Reshaping a nanobody against a Sphingopyxis toxin

The target, a toxin from Sphingopyxis: MTRYTLSPAAKHDITEIWLYTADQWGVDQADEYVRQIEDNLYKVAVGLRIAQPFDRHWKIRSGHHLCVFSKAADHKIHVIRILHERMDIPSQERP

The starting nanobody: DVQLQESGGGSVQAGGSLTLSCTASGLVDTIYRMGWYRQAPGKERELIATIFLDGPIYYKDSVQGRFIITRDNTGDNTKSTVTLQMNRLKPEDTAVYYCNTFEGYYGPDTWGQGTRVTVSS

Modelled complex:
């Protein structure tokens, strides 16, 4: 029984997080980091972790990322995006 | 369930090439990524190449530029085949190579039986 689902955008977000982490710190760290994201999503779905309201949705933190999700029927969650927790981008990279 | 069938491997002199193939069958639309791990004698198993179903590819630095992973999307949607072209092989590439499928972050790991690759000087 699946407790959460990922939108196409959230699947891409996880793939990019895994690739970035693997490039910076290696595959074992990337696997562990993404598994922690999954574990936190599972904990929210089963009621072991409380999410915060975020716009018309909900959010939780996992490491340096925010998982944005909606609540669905039957105690499932639908993950919309997995975004970096803050914009720490230098001004010269702005359009 | 997913079942894996591996092929390829063998012995080659340094500088040679080998091609490994891995075909996943069964519930293949649940697979997020497919790839190859290898384990040399006395070493831990390591991921060397993987391809995500949405396109991105990872290579370990020691094989980047020499190994090429490709996915065959032939239109038989009951199977997914991944090929690893290994070029400019070195003695340190000697290992047992394992195909692996990843069916999601809470899904089961499916592993091939292993394919021996020996690269002699």

The site is mostly helical. Binder Leu47, Phe52, Pro56 and Tyr58 cover target Thr15, Trp18, Leu19 and Val27, while binder Arg33 lies against target Trp18 and forms a salt bridge with Asp31. In CDR3, binder Tyr105 and Tyr106 reach target Tyr4, Glu38, Asp39 and Tyr42.

All structures here are predicted, and all outcomes are computed from them rather than measured. Numbering runs sequentially along each chain. Every substitution is in the binder, and each trial starts from the best design so far, the reference.

What happens on changing arginine 33 to glycine and tyrosine 106 to phenylalanine?

Result: The modelled interaction gets much weaker, with no reliable placement. Glycine cannot pair with target Asp31, and phenylalanine lacks a hydroxyl for target Asp39; either loss could matter.

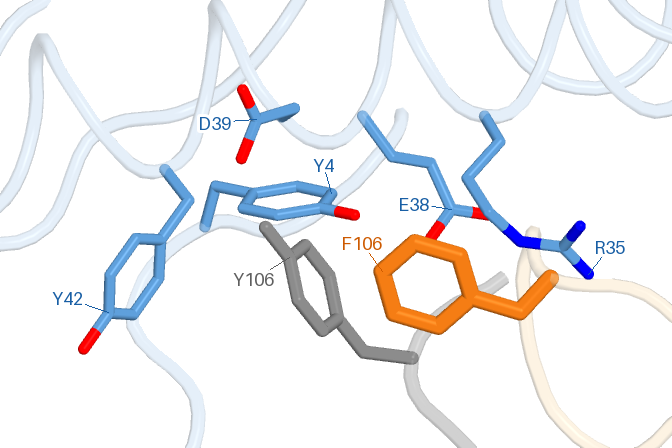
Tyrosine 106 (gray) to phenylalanine (orange), with target Tyr4, Asp39 and Tyr42 (blue). Each close-up shows one of several predicted models, with close polar atoms joined by dashes; a bond that most other predictions lack is treated as absent in the text.

What about tyrosine 32 to leucine, arginine 33 to methionine, phenylalanine 52 to serine and tyrosine 105 to phenylalanine?

Result: The variant is inferior by the score. The binder shifts, and its Phe105 finds hydrophobic target residues including Ile14 and Val34. That apparently cannot offset losing the salt bridge and Phe52's packing.

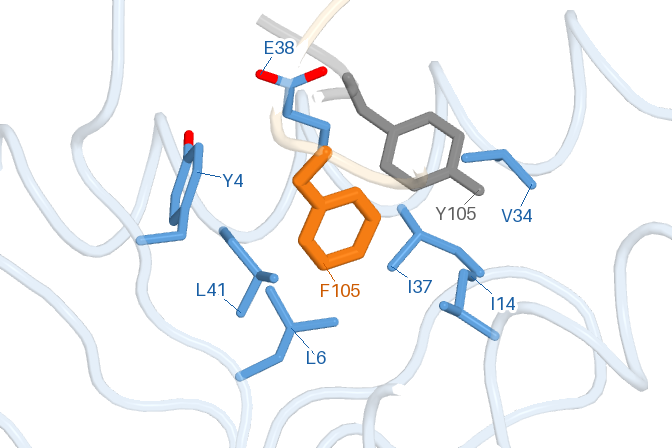
Tyrosine 105 to phenylalanine, with target Ile14, Val34 and Glu38.

How do phenylalanine 52 to tyrosine and proline 56 to leucine fare?

Result: Predicted binding weakens sharply. Both enlarge CDR2 side chains facing target Thr15 and Leu19, so crowding is plausible, but no dependable structure shows it.

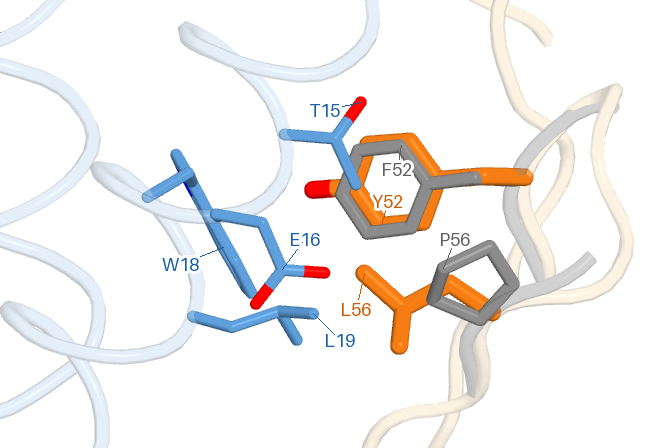
Phenylalanine 52 to tyrosine and proline 56 to leucine, with target Thr15, Trp18 and Leu19.

What follows from tyrosine 32 to aspartate, arginine 33 to glycine, phenylalanine 102 to methionine and tyrosine 105 to serine?

Result: This design is far inferior by the score, and its placement is uncertain. Three aromatic rings and the salt-bridging arginine disappear together, so their effects cannot be separated.

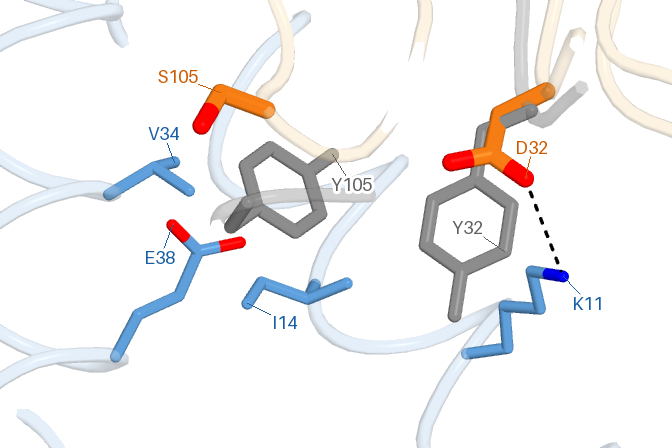
Tyrosine 105 to serine and tyrosine 32 to aspartate, with target Lys11 and Glu38.

And tyrosine 32 to arginine, tyrosine 58 to valine, tyrosine 105 to glutamate and tyrosine 106 to leucine?

Result: The modelled interaction is much weaker, and no convincing complex emerges. Lost aromatic packing or repulsion between binder Glu105 and target Glu38 may contribute.

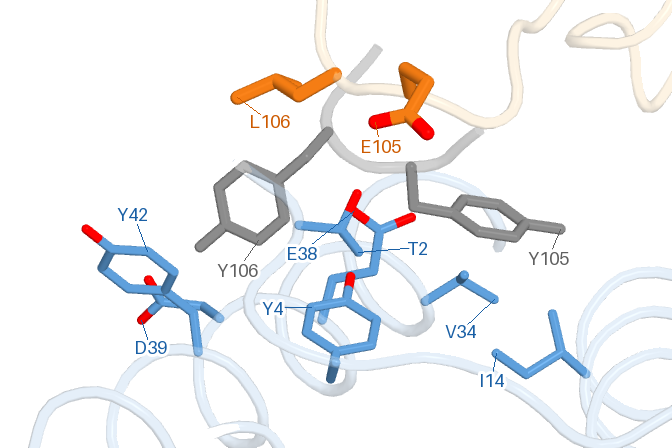
Tyrosine 106 to leucine and tyrosine 105 to glutamate, with target Tyr4, Glu38 and Asp39.

What if phenylalanine 52 to tyrosine accompanies aspartate 54 to glutamate?

Result: By the score it is far inferior, with no trustworthy pose. A hydroxyl may suit the surface of target Trp18 and Leu19 poorly, although the longer acid could also be responsible.

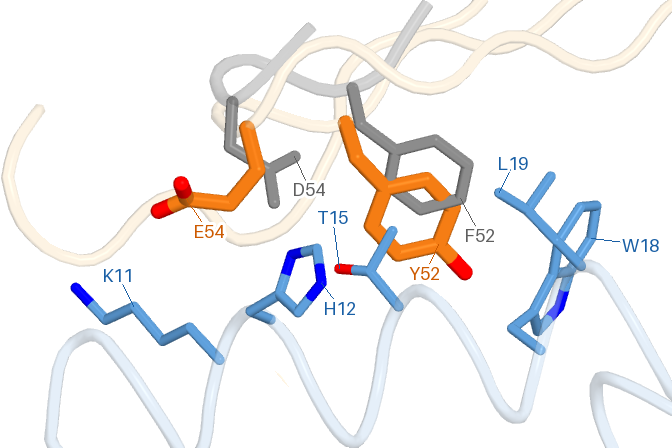
Phenylalanine 52 to tyrosine and aspartate 54 to glutamate, with target His12, Thr15 and Trp18.

What do isoleucine 57 to tryptophan and tyrosine 105 to histidine do?

Result: The modelled interaction gets weaker. Binder Trp57, despite its bulk, only grazes target Leu19, as isoleucine does. Binder His105 still meets target Glu38 but loses the backbone hydrogen bond.

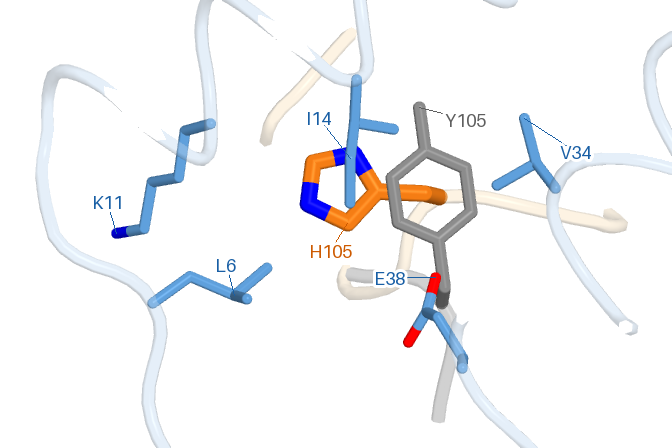
Tyrosine 105 to histidine, with target Ile14, Val34 and Glu38.

How about tyrosine 32 to histidine, phenylalanine 52 to histidine, aspartate 54 to isoleucine and proline 56 to leucine?

Result: Predicted binding falls steeply. Three substitutions remodel the loop facing target Thr15, but the complex is too uncertain to identify a cause.

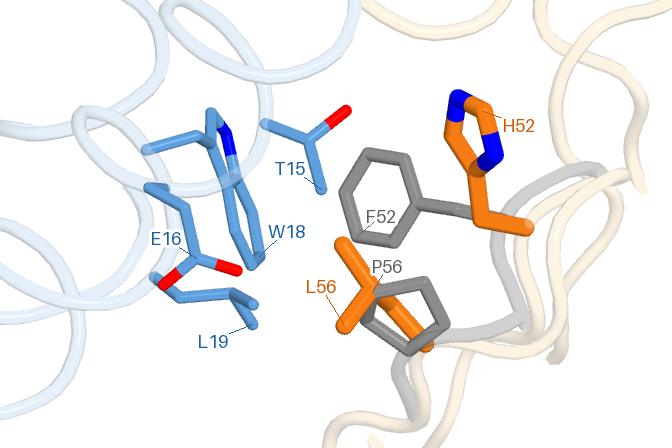
Phenylalanine 52 to histidine and proline 56 to leucine, with target Thr15, Trp18 and Leu19.

What comes of tyrosine 32 to phenylalanine and tyrosine 106 to threonine?

Result: The score is about level, so the reference stays. Binder Phe32 reaches target Leu6. Binder Thr106 keeps target Tyr4, trading Tyr42 and Asp39 for a backbone hydrogen bond to Glu38.

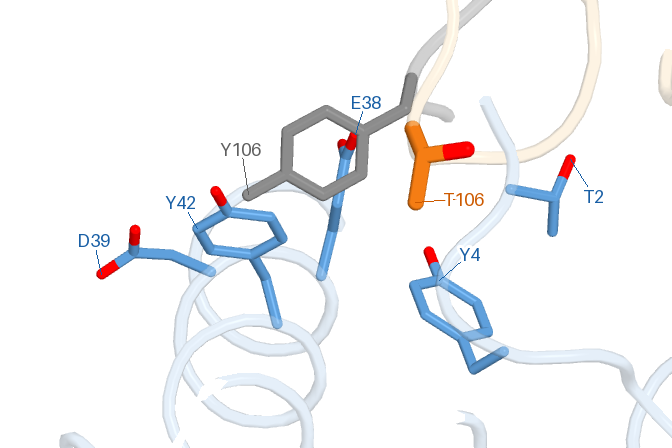
Tyrosine 106 to threonine, with target Tyr4, Glu38 and Tyr42.

How does tyrosine 105 to serine work with tyrosine 106 to valine?

Result: The pair is inferior by the score. Binder Val106 contacts target Tyr4, Glu38 and Tyr42, but little Ser105 gives up its position's packing and hydrogen bond, perhaps outweighing gains elsewhere.

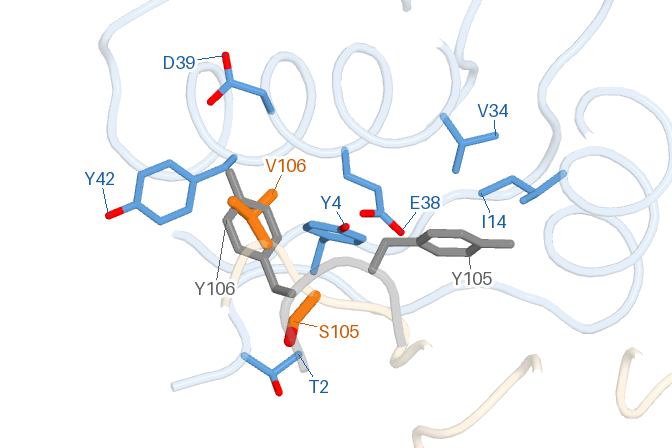
Tyrosine 106 to valine and tyrosine 105 to serine, with target Tyr4, Glu38 and Tyr42.

What about tyrosine 32 to phenylalanine with tyrosine 106 to histidine?

Result: The modelled interaction gets stronger, and both enter the reference. Binder Phe32 rests against target Lys11, while His106 meets target Glu38 and Tyr42 and preserves the Asp39 hydrogen bond. Only position 106 differs from the threonine trial, suggesting that a polar ring suits this acidic edge.

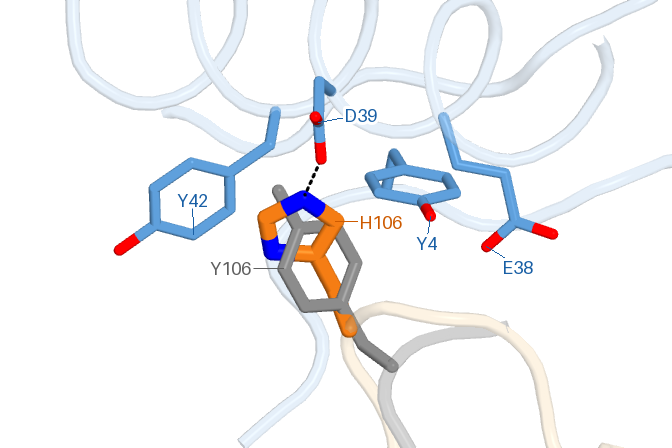
Tyrosine 106 to histidine, with target Glu38, Asp39 and Tyr42.

What happens with threonine 30 to glutamine and arginine 33 to valine?

Result: The modelled interaction becomes far weaker, leaving the pose unresolved. Binder Thr30 has no consistent contact to lose, so suspicion falls on removing the charge that pairs with target Asp31.

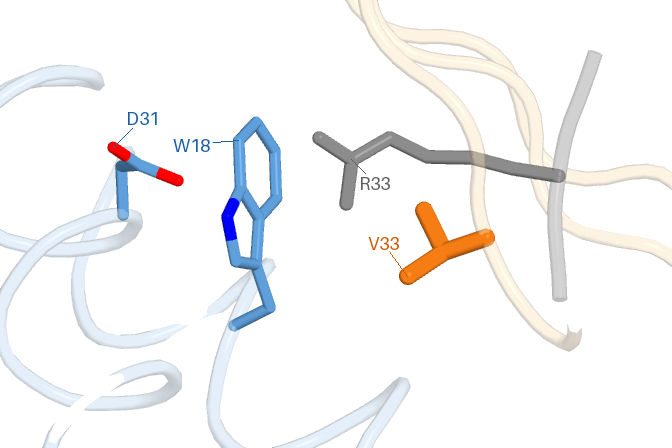
Arginine 33 to valine, with target Trp18 and Asp31.

How do proline 56 to serine and tyrosine 105 to asparagine fare?

Result: The design is far superior by the score and becomes the reference. Binder Tyr105, by now spanning target Asp31, Val34, Arg35 and Glu38, gives way to an asparagine touching Glu38 and Asp39. Binder Ser56 loses proline's packing. The nanobody shifts, bringing its Phe32 onto target Trp18 and Val34 and its Leu53 onto target Lys11. This reseating may explain the gain.

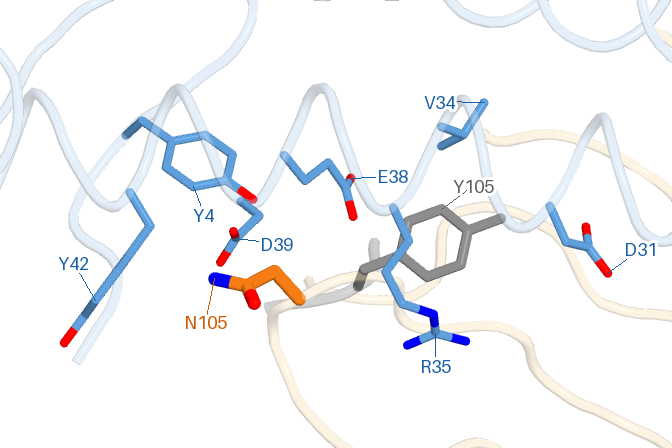
Tyrosine 105 to asparagine, with target Asp31, Val34, Glu38 and Asp39.

And tyrosine 58 to asparagine with glutamate 103 to lysine?

Result: Predicted binding is essentially unchanged, and neither is kept. Binder Asn58 loses target Trp18 but retains Leu19. Binder position 103 only brushes target Glu38 with either charge.

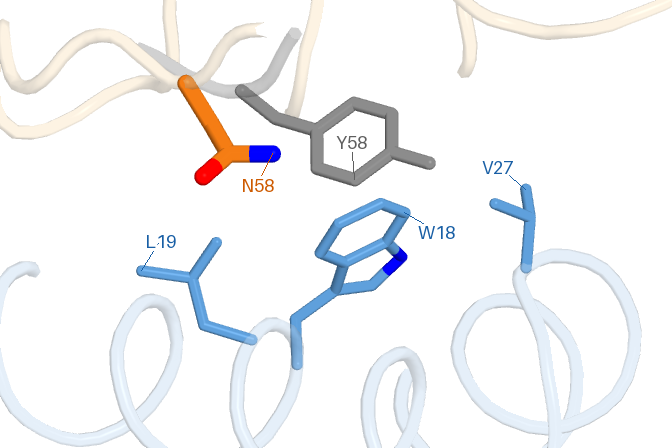
Tyrosine 58 to asparagine, with target Trp18, Leu19 and Val27.

What follows from leucine 53 to phenylalanine, glycine 104 to serine, proline 108 to lysine and aspartate 109 to histidine?

Result: The modelled interaction strengthens, and all four carry forward. The larger Phe53 extends the binder's packing from target Lys11 to Leu6 and Ile14. Binder positions 104 and 109 exchange their bonds to target Arg35 for hydrogen bonds to Glu38 and Asp31, respectively. Binder Lys108 makes no lasting contact. No single substitution can claim the credit.

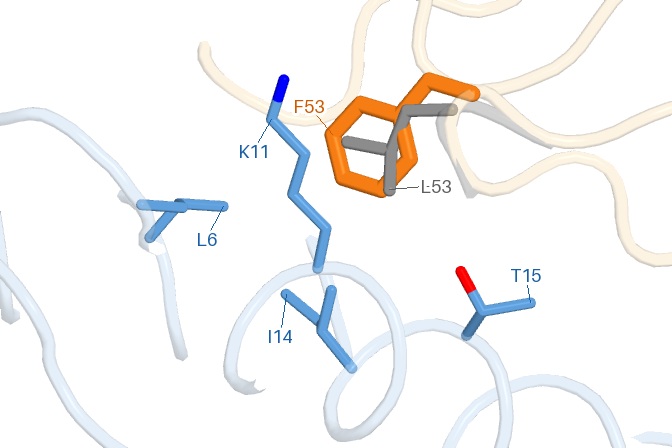
Leucine 53 to phenylalanine, with target Leu6, Lys11 and Ile14.

What do phenylalanine 32 to leucine and tyrosine 58 to glutamate do?

Result: They leave the design far inferior by the score, with no credible placement. Both original rings touch target Trp18, so replacing them together probably strips away useful packing.

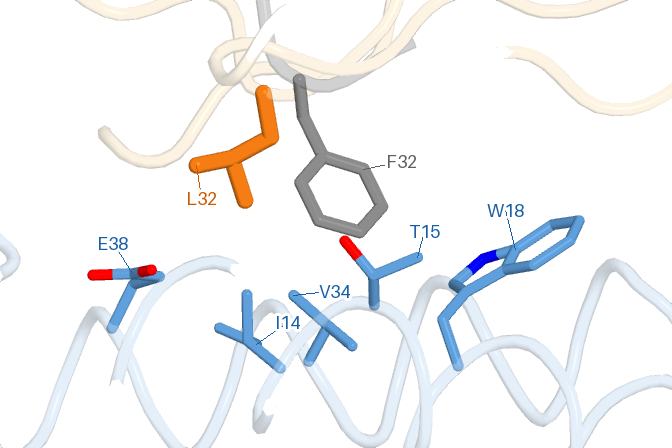
Phenylalanine 32 to leucine, with target Trp18 and Val34.

How about phenylalanine 52 to histidine, serine 56 to glycine, tyrosine 58 to valine and serine 104 to arginine?

Result: The modelled interaction weakens. Binder Arg104 gains a salt bridge to target Glu38, but His52 loses target Leu19 and Val58 loses target Trp18. Thinner hydrophobic coverage may outweigh the new charge pair.

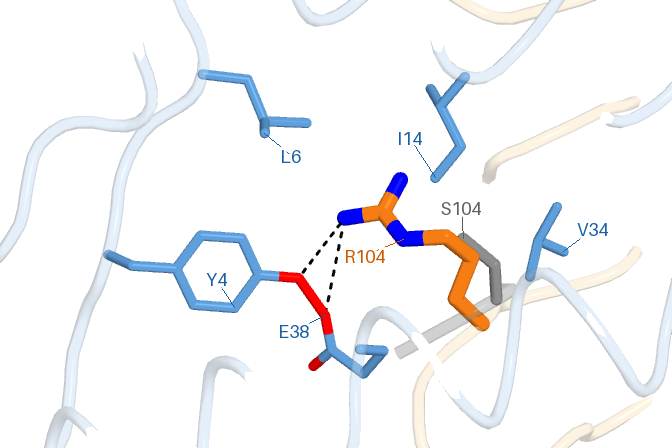
Serine 104 to arginine, with target Tyr4, Ile14, Val34 and Glu38.

What comes of phenylalanine 53 to serine and glycine 107 to serine?

Result: Predicted binding is much weaker. Binder Ser107 gains contact with target Arg35, but packing against target Leu6, Lys11 and Ile14 vanishes at position 53, and hydrogen bonds to target Thr15 and Asp31 break elsewhere. The missing ring is the likelier cause.

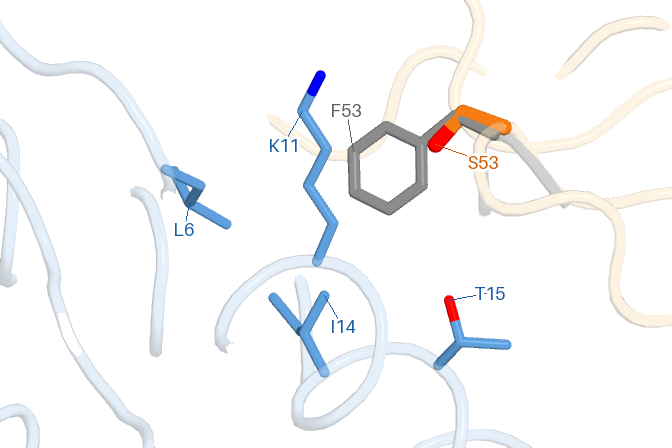
Phenylalanine 53 to serine, with target Leu6, Lys11 and Ile14.

What if aspartate 54 to asparagine accompanies serine 56 to threonine?

Result: The score hardly moves, and the reference stands. Binder Asn54 loses aspartate's hydrogen bonds to target His12 and Thr15, while binder Thr56 packs more closely against Thr15, possibly compensating.

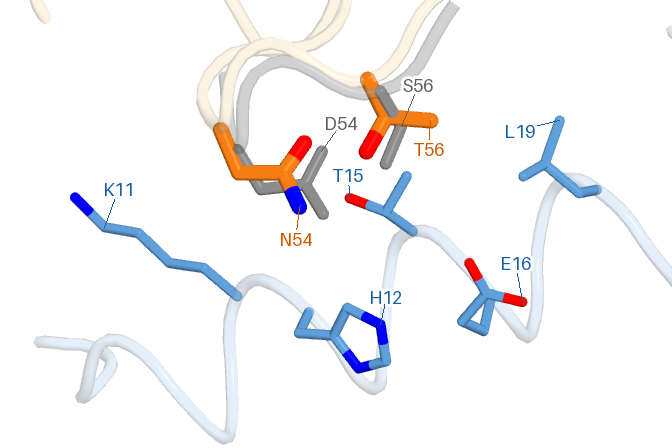
Aspartate 54 to asparagine and serine 56 to threonine, with target His12 and Thr15.

The best design, far superior to the start by the score, carries Phe32, Phe53, Ser56, Ser104, Asn105, His106, Lys108 and His109: DVQLQESGGGSVQAGGSLTLSCTASGLVDTIFRMGWYRQAPGKERELIATIFFDGSIYYKDSVQGRFIITRDNTGDNTKSTVTLQMNRLKPEDTAVYYCNTFESNHGKHTWGQGTRVTVSS

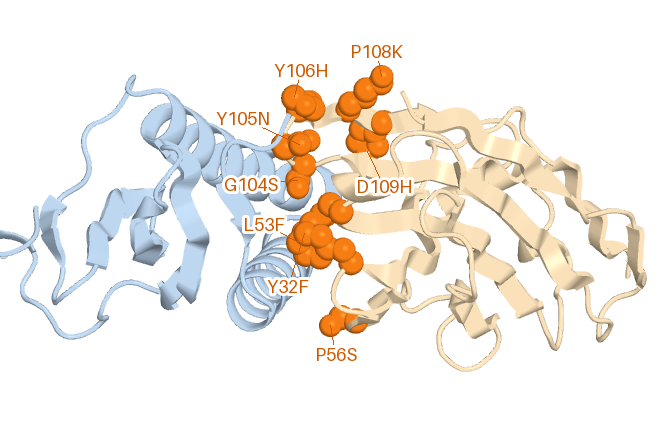
The final complex, with the target pale blue, the binder pale orange and side chains differing from the start as orange spheres.

The predictions favor broad hydrophobic coverage around target Trp18, supplied by binder Phe32, Leu47, Phe52 and Tyr58, plus a large nonpolar side chain at binder position 53 reaching target Leu6 and Ile14. They also favor polar partners for the target's acids: binder Arg33 and His109 for Asp31, and compact Ser104 and Asn105 for Glu38. Binder Asp54 bonds to target His12 and Thr15, although asparagine is tolerated alongside Thr56.

The substitutions to avoid appear to be those that remove the binder's Arg33, make its Phe52 more polar or shrink its Phe53 to serine. Every variant doing so has weaker predicted binding, though each also carries other substitutions.